Student: The target is a DUF465 domain-containing protein from an unclassified Acidobacteriota bacterium, possibly just one domain of it. The site is a mostly helical surface formed by stretches near both ends of its chain.

Target sequence: MTRQSEHIRRSLLESSPEFRRLADDHARYAAELEALARKRRLTAGDHTEIARLKKLKLKAKDRMQEMIRDYRREQAEAVQAT

Starting antibody Fv: VH: QVQLQESGPGLVKPSETLSLTCTVSGGSIRSAIRTWGWIRQPPGKGLEWIGSIWYDGTSYYNPSLKSRVTISVDTSKNQFSLKMNSMTAADTAVYYCARLLVLLLPGGSGGNAYYFRYWGQGTLVTVSS VL: QSALTQPPSVSGAPGQRVAISCTGSSADFGRGYYIHWYQQLPRTAPKLLIYGNSNRPSGVPDRFSGSQSGTSASLVITGLQPEDEADYFCQSYLKSLYSYVFGTGTKVTVL

Backbone model:
């Protein structure tokens, strides 16, 4: 992650309720996946839950990345309007 | 060019609910760095922020008005709306909708700037029997 | 609640310089907060004049300038013109309250 992307991430965490919710969700899904990864025996229900959590975690990450791209575009447009 | 236009009744009876809509044109209401707001100005007086809303429906309100204000958004119509309950004569004002910009400025302090980039024309709402 | 105080009015002759103060508490100006300025011509909507303390949007003449120091900000108009007769408002954002605060407003009169 570039320094500019880190600054944008911090800006969105401060300002955007959607981005904060996505970051919290992503962290929660990651923690649940880590807990399942520590089990010695995984049931069929556990494998289904792992697949579900991986999809949700990826969806949250993809949305956050989309918001960062939109931020850059809109920031560039605001500067060019001079 | 982004434009905002307020619509709704210009006259409201005391104790009734004000309902206004802002139609956004020339740009999408969906934005990572734009939030949408309502501001009012009593005749001959200053500006008072009422509240703001993000396109996902998350809203924030002036604490002095919060108990009787609801702001909503309809992204399919590219619109956002204001409802204010229990209107009194003190609520007579010009009501503006506005687009707020939220982003980091070059060479700034490292925090976001939050400001009203574009304003609607305003609509006078009179509270009278 | 407004925490930003402006003088109610200032005046100047054409060509002169006027300054408008915007004063708040350390809570209003601390920790990287910005001051923005709006011009409101008679019977019109406010228009963004200065953002981020000192930046002019496209179309705003360079005779308008802004600055911020401590708990105070200033808007300066040099070369005052008749069309500058308007109301001027400062504005900040209170991050802890997710709230926007406008200044009390200043009427500029051109003599």

How should I read the results?

Tutor: All structures are models, and every effect on binding is an estimate that no experiment has checked. HC and LC mark the antibody's heavy and light chains, each numbered sequentially; untagged residues belong to the target. Each round is built on the current lead and compared with it.

Student: We begin with HC W54N. The tryptophan lies against Ser15, Ser16 and Pro17.

Tutor: Predicted affinity decreases sharply, and the model cannot place the antibody with confidence. A small polar asparagine probably cannot replace the broad ring covering this patch. The starting design remains the lead.

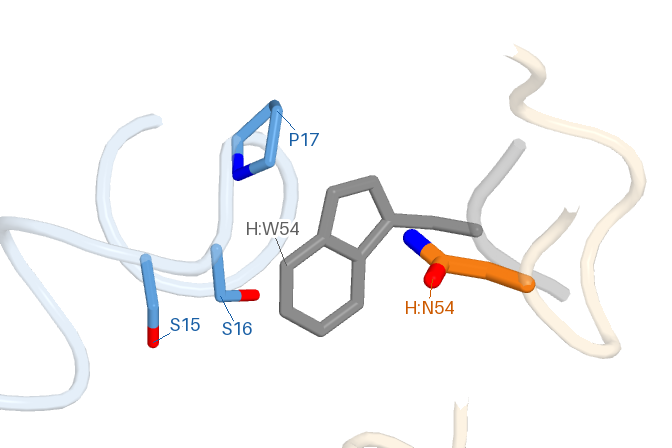
HC W54N beside Ser15, Ser16 and Pro17, with the old side chain gray, the new one orange and target residues blue. Each close-up shows one of several predicted models, with close polar atoms joined by dashes; some don't hold up in repeat predictions, and the text doesn't count them.

Student: What about HC Y60E with LC S58H? The tyrosine hydrogen-bonds to Arg20, and the serine rests against Thr82.

Tutor: The predicted effect is negative, so neither is kept. LC His58 still meets Thr82, but HC Glu60 only grazes Pro17 and forms no salt bridge with Arg20. LC Lys95 also loses its packing against Glu14. These losses may contribute, though the changes cannot be judged separately.

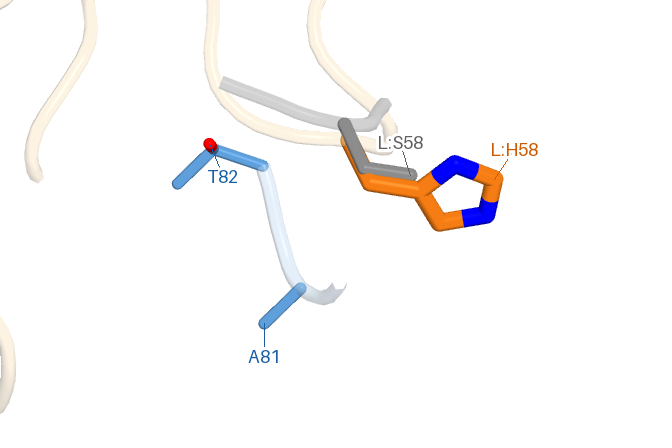
LC S58H with Ala81 and Thr82.

Student: Next is LC K95R. That lysine lies along Glu14 and forms a salt bridge with it.

Tutor: Predicted affinity increases, making this the current lead. Arginine preserves both interactions, and HC Pro106 gains contact with Val79. The flat guanidinium group may engage the glutamate's carboxylate better than lysine's amine does.

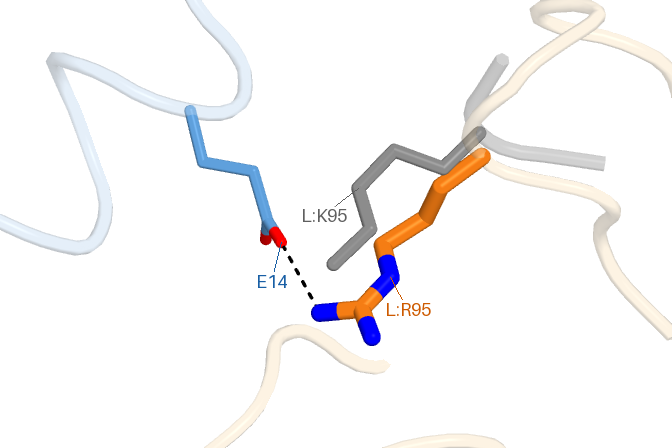
LC K95R with Glu14.

Student: And HC V102I, where valine touches Ser15?

Tutor: The predicted effect is neutral, and valine stays. Isoleucine touches the same serine, so its extra carbon apparently adds little. Elsewhere, LC Ser58 settles against Thr82 while HC Pro106 leaves Val79.

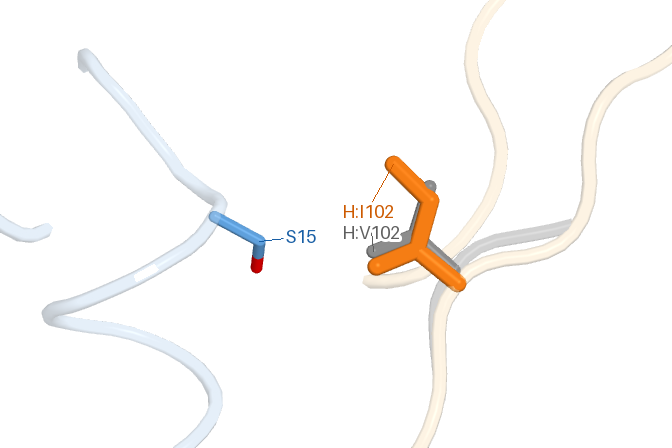
HC V102I with Ser15.

Student: Now HC Y55L with LC P57L. The tyrosine hydrogen-bonds to Glu18 and Arg63; the proline sits against Thr82.

Tutor: Predicted affinity hardly moves, so the lead stands. HC Leu55 makes no lasting contact, and LC Leu57 just brushes Ala78 and Ala81. The HC Tyr60 bond to Arg20 and the HC Pro106 contact with Val79 also disappear. Perhaps these interactions add little, since water competes for exposed polar groups.

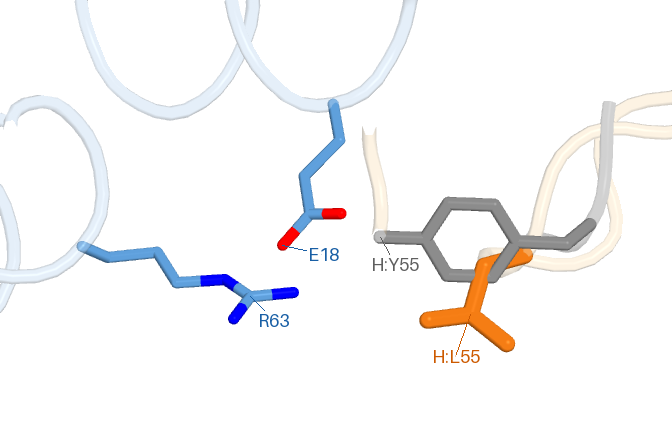
HC Y55L with Glu18 and Arg63.

Student: What happens with HC Y60W and LC R56Q? The tyrosine bonds to Arg20, while the arginine skims Thr82.

Tutor: This pair has a strongly negative predicted effect and is dropped. LC Gln56 still skims Thr82, but HC Trp60 finds no stable partner. The larger ring may fit poorly, though the contacts don't explain so large a decline.

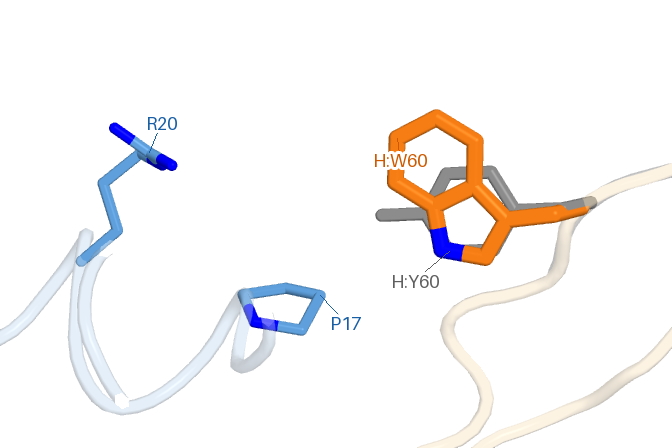
HC Y60W with Pro17 and Arg20.

Student: Then HC W54V with HC L100V. The tryptophan covers Ser15 through Pro17; the leucine has no consistent target contact.

Tutor: There is a large decrease in predicted affinity, and both are discarded. Neither valine holds onto the target, and the links from HC Asp56 to Arg21 and HC Tyr60 to Arg20 vanish. Together with the asparagine result, this suggests HC position 54 needs a large surface, although HC L100V may share responsibility.

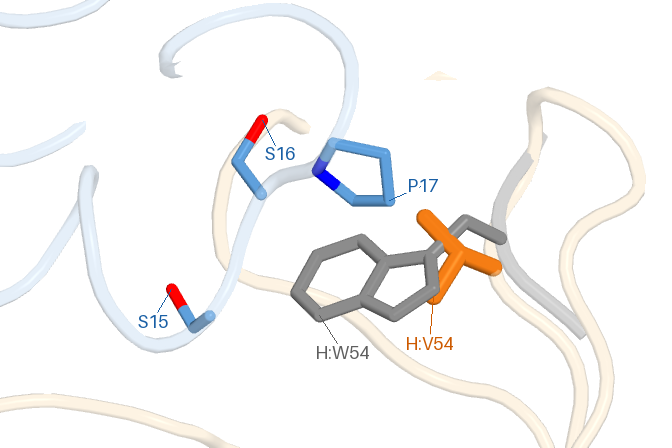
HC W54V with Ser15, Ser16 and Pro17.

Student: How about HC P106S alone? The proline leans on Val79.

Tutor: Predicted affinity decreases, so proline stays. Serine makes no persistent contact, and HC Tyr60 loses its bond to Arg20. Both contacts have disappeared before without a net cost, so proline's ability to stiffen the HC CDR3 loop may be what matters.

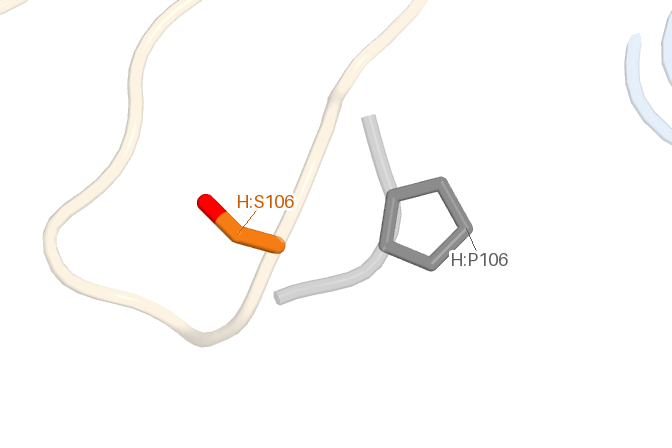
HC P106S, with the old binder overlaid on the new pose and no target residue near enough to draw.

Student: The next round combines HC Y60R and HC N112S. The tyrosine bonds to Arg20. The asparagine nestles against Ser11, hydrogen-bonding to its backbone and side chain and to Glu14.

Tutor: On balance the predicted effect is negative, leaving the lead unchanged. HC Arg60 puts positive charge near Arg20, and HC Ser112 retains only a hydrogen bond to Ser11. HC Pro106 also leaves Val79. Repulsion or the shorter side chain could outweigh the gains: HC Trp54 bonds to the Ser15 backbone, and HC Leu104 packs against Ile8 and Tyr71.

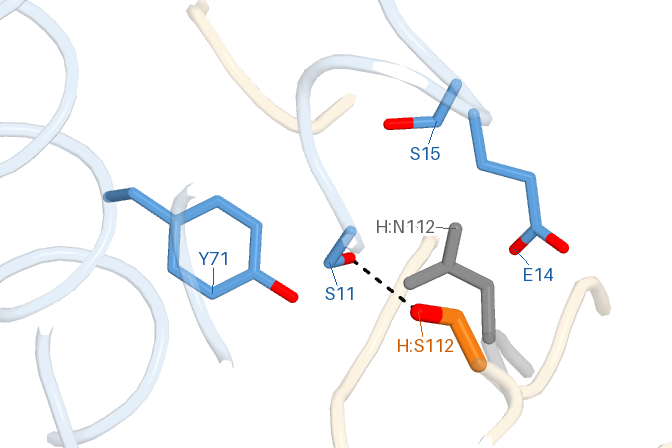
HC N112S with Ser11, Glu14, Ser15 and Tyr71.

Student: What of HC Y55I with LC S58E? The tyrosine bonds to Glu18 and Arg63, and the serine's backbone bonds to that of Thr82.

Tutor: Predicted affinity is essentially unchanged, and neither carries forward. HC Ile55 grazes Glu18, LC Glu58 rests against Ala81, and HC Tyr60 releases Arg20. New packing of HC Ala32 against Met67 and HC Asp56 against Glu18 may compensate. Again, the HC Tyr55 hydrogen bonds look dispensable.

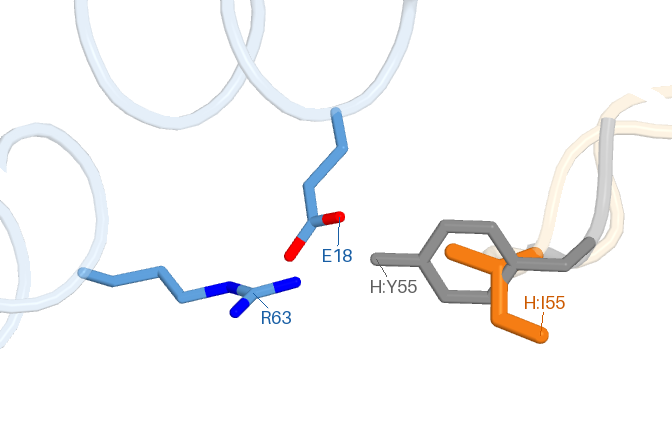
HC Y55I with Glu18 and Arg63.

Student: Now HC S31G and HC Y114H. The serine hydrogen-bonds to Glu74; the tyrosine bonds to Glu14 and touches Ser15.

Tutor: The predicted effect is positive, and both join the current lead. HC Gly31 only brushes Glu74, and HC His114 has no regular contact, but HC Ala32 now sits against Asp70 and Tyr71. Glycine's flexibility might let that loop settle closer, though neither change is tested alone.

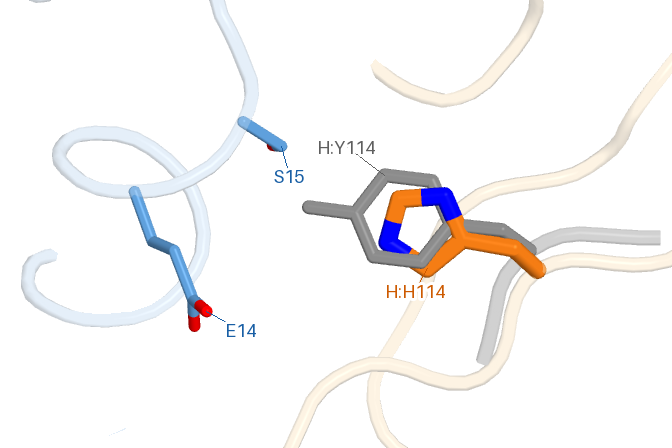
HC Y114H with Glu14 and Ser15.

Student: And HC G110P with LC Y98R? Neither original residue touches the target consistently.

Tutor: With these, predicted affinity increases, so both enter the current lead. The contacts don't explain it: HC Pro110 stays off the target, LC Arg98 lies near the similarly charged Arg20, and HC Asn112 loses its bond to Glu14. Proline might help preorganize the loop, but that is conjecture.

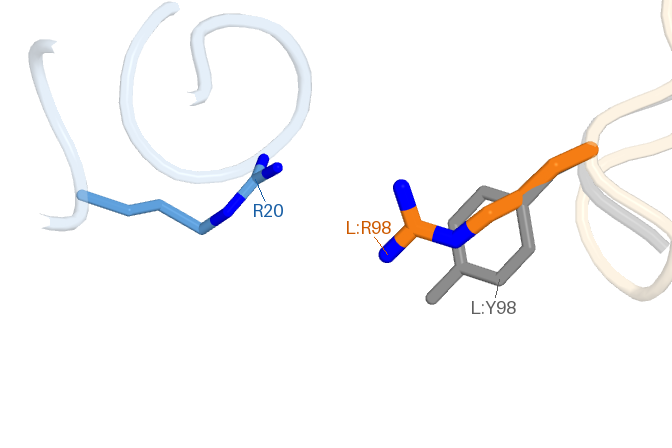
LC Y98R with Arg20.

Student: Next comes HC A32L. The alanine fits against Asp70 and Tyr71, with its backbone hydrogen-bonded to Glu74.

Tutor: Predicted affinity decreases steeply, and alanine is retained. Leucine keeps those contacts and reaches Met67, but HC Trp54 loses Pro17, and HC Tyr55 loses Glu18 and Arg63. The added bulk probably pushes the neighboring loop out of position.

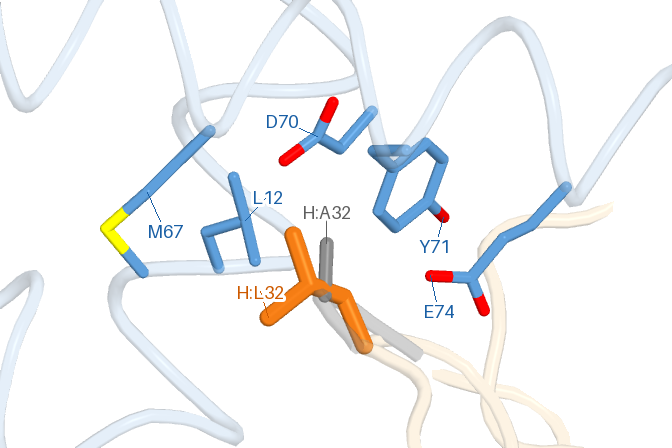
HC A32L with Leu12, Met67, Asp70, Tyr71 and Glu74.

Student: What about LC Y51D? This framework tyrosine lightly touches Ala78 and Val79.

Tutor: The predicted effect is negligible, so the lead holds. Aspartate makes no sustained contact, while HC Trp54 picks up Ser16. The tyrosine's glancing contact probably contributes little.

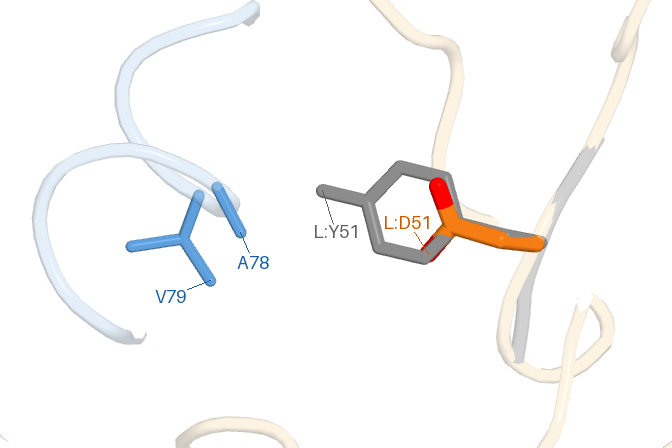
LC Y51D with Ala78 and Val79.

Student: Consider HC D56Y with HC L104Q. The aspartate forms a salt bridge with Arg21. The leucine lies against His7 and Ser11, and its backbone bonds to Tyr71 and Gln75.

Tutor: The predicted effect is strongly negative, and the pair is rejected. The antibody shifts, bringing HC Tyr56 against Leu12, Ser15, Ser16 and Met67, while HC Gln104 keeps only His7 and Gln75. HC Ile33 and HC Thr58 gain contacts, but HC Ala32 loses Asp70, HC Trp54 loses Pro17, and HC Tyr55 loses Glu18. The new arrangement seems a poorer fit, and either change could cause it.

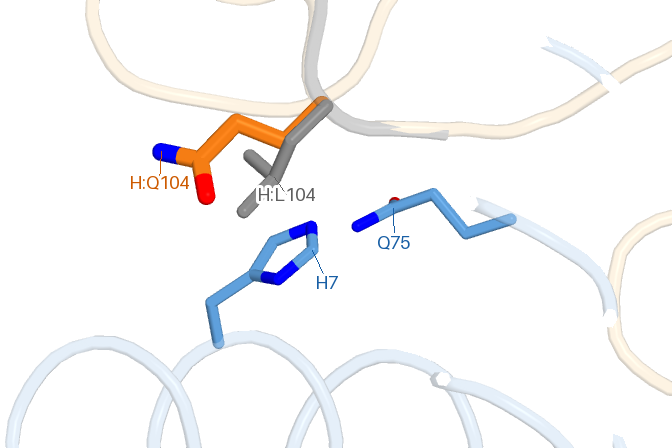
HC L104Q with His7 and Gln75, the old binder overlaid on the new pose.

Student: And HC W54G with HC L104K? The tryptophan covers Ser15 and Pro17; the leucine contacts His7, Ser11, Tyr71 and Gln75.

Tutor: A large decrease in predicted affinity rules this pair out. No reliable binding arrangement emerges, so new contacts cannot be assigned. Removing the ring could suffice, judging by HC W54N, though a charge in place of leucine may also hurt.

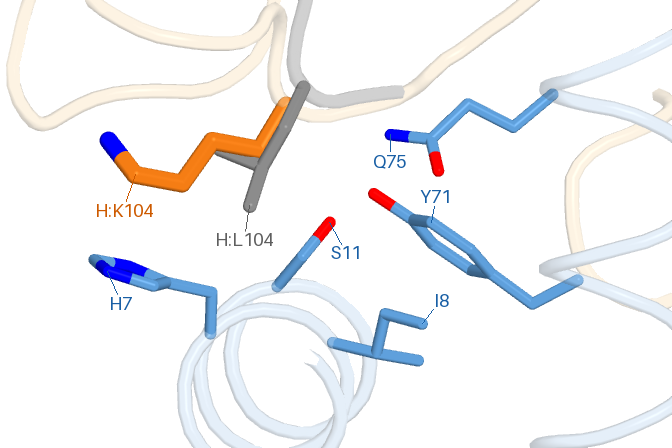
HC L104K with His7, Ile8, Ser11, Tyr71 and Gln75.

Student: Which design comes out best overall?

Tutor: The one carrying HC S31G, HC G110P, HC Y114H, LC K95R and LC Y98R. Its predicted affinity is far above the starting design's, and its interface is modeled with confidence.

Final sequence: VH: QVQLQESGPGLVKPSETLSLTCTVSGGSIRGAIRTWGWIRQPPGKGLEWIGSIWYDGTSYYNPSLKSRVTISVDTSKNQFSLKMNSMTAADTAVYYCARLLVLLLPGGSPGNAHYFRYWGQGTLVTVSS VL: QSALTQPPSVSGAPGQRVAISCTGSSADFGRGYYIHWYQQLPRTAPKLLIYGNSNRPSGVPDRFSGSQSGTSASLVITGLQPEDEADYFCQSYLRSLRSYVFGTGTKVTVL

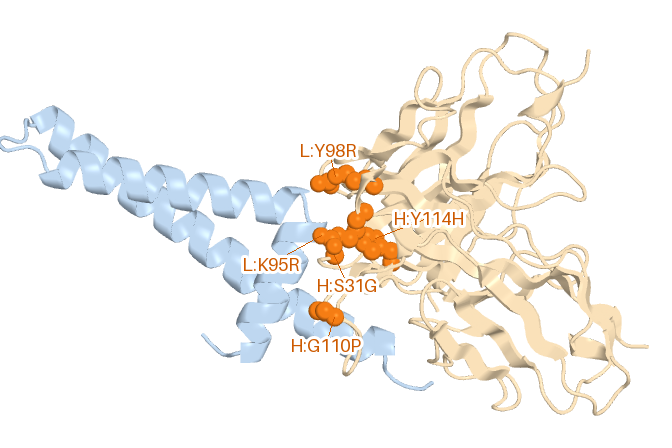
The whole final complex, with the target pale blue, the binder pale orange and side chains differing from the start as orange spheres.

Student: So what does this target want from a binder?

Tutor: The predictions favor a broad aromatic ring at HC Trp54 over Ser15 and Pro17, a small side chain at HC Ala32 against Asp70 and Tyr71, proline at HC position 106 by Val79, and arginine at LC position 95 against Glu14. HC Ile33 and HC Arg34 engage Glu74 throughout the comparison of start and finish, but are never varied.

They also favor keeping HC Leu104 by His7 and Ser11, HC Asn112 at Ser11, HC Asp56 opposite Arg21 and HC Tyr60 near Arg20, though that evidence comes from paired changes. HC positions 55 and 102 and LC position 51 look more tolerant. Above all, the models argue against shrinking HC Trp54 or enlarging HC Ala32, and against adding contacts that disturb the existing fit.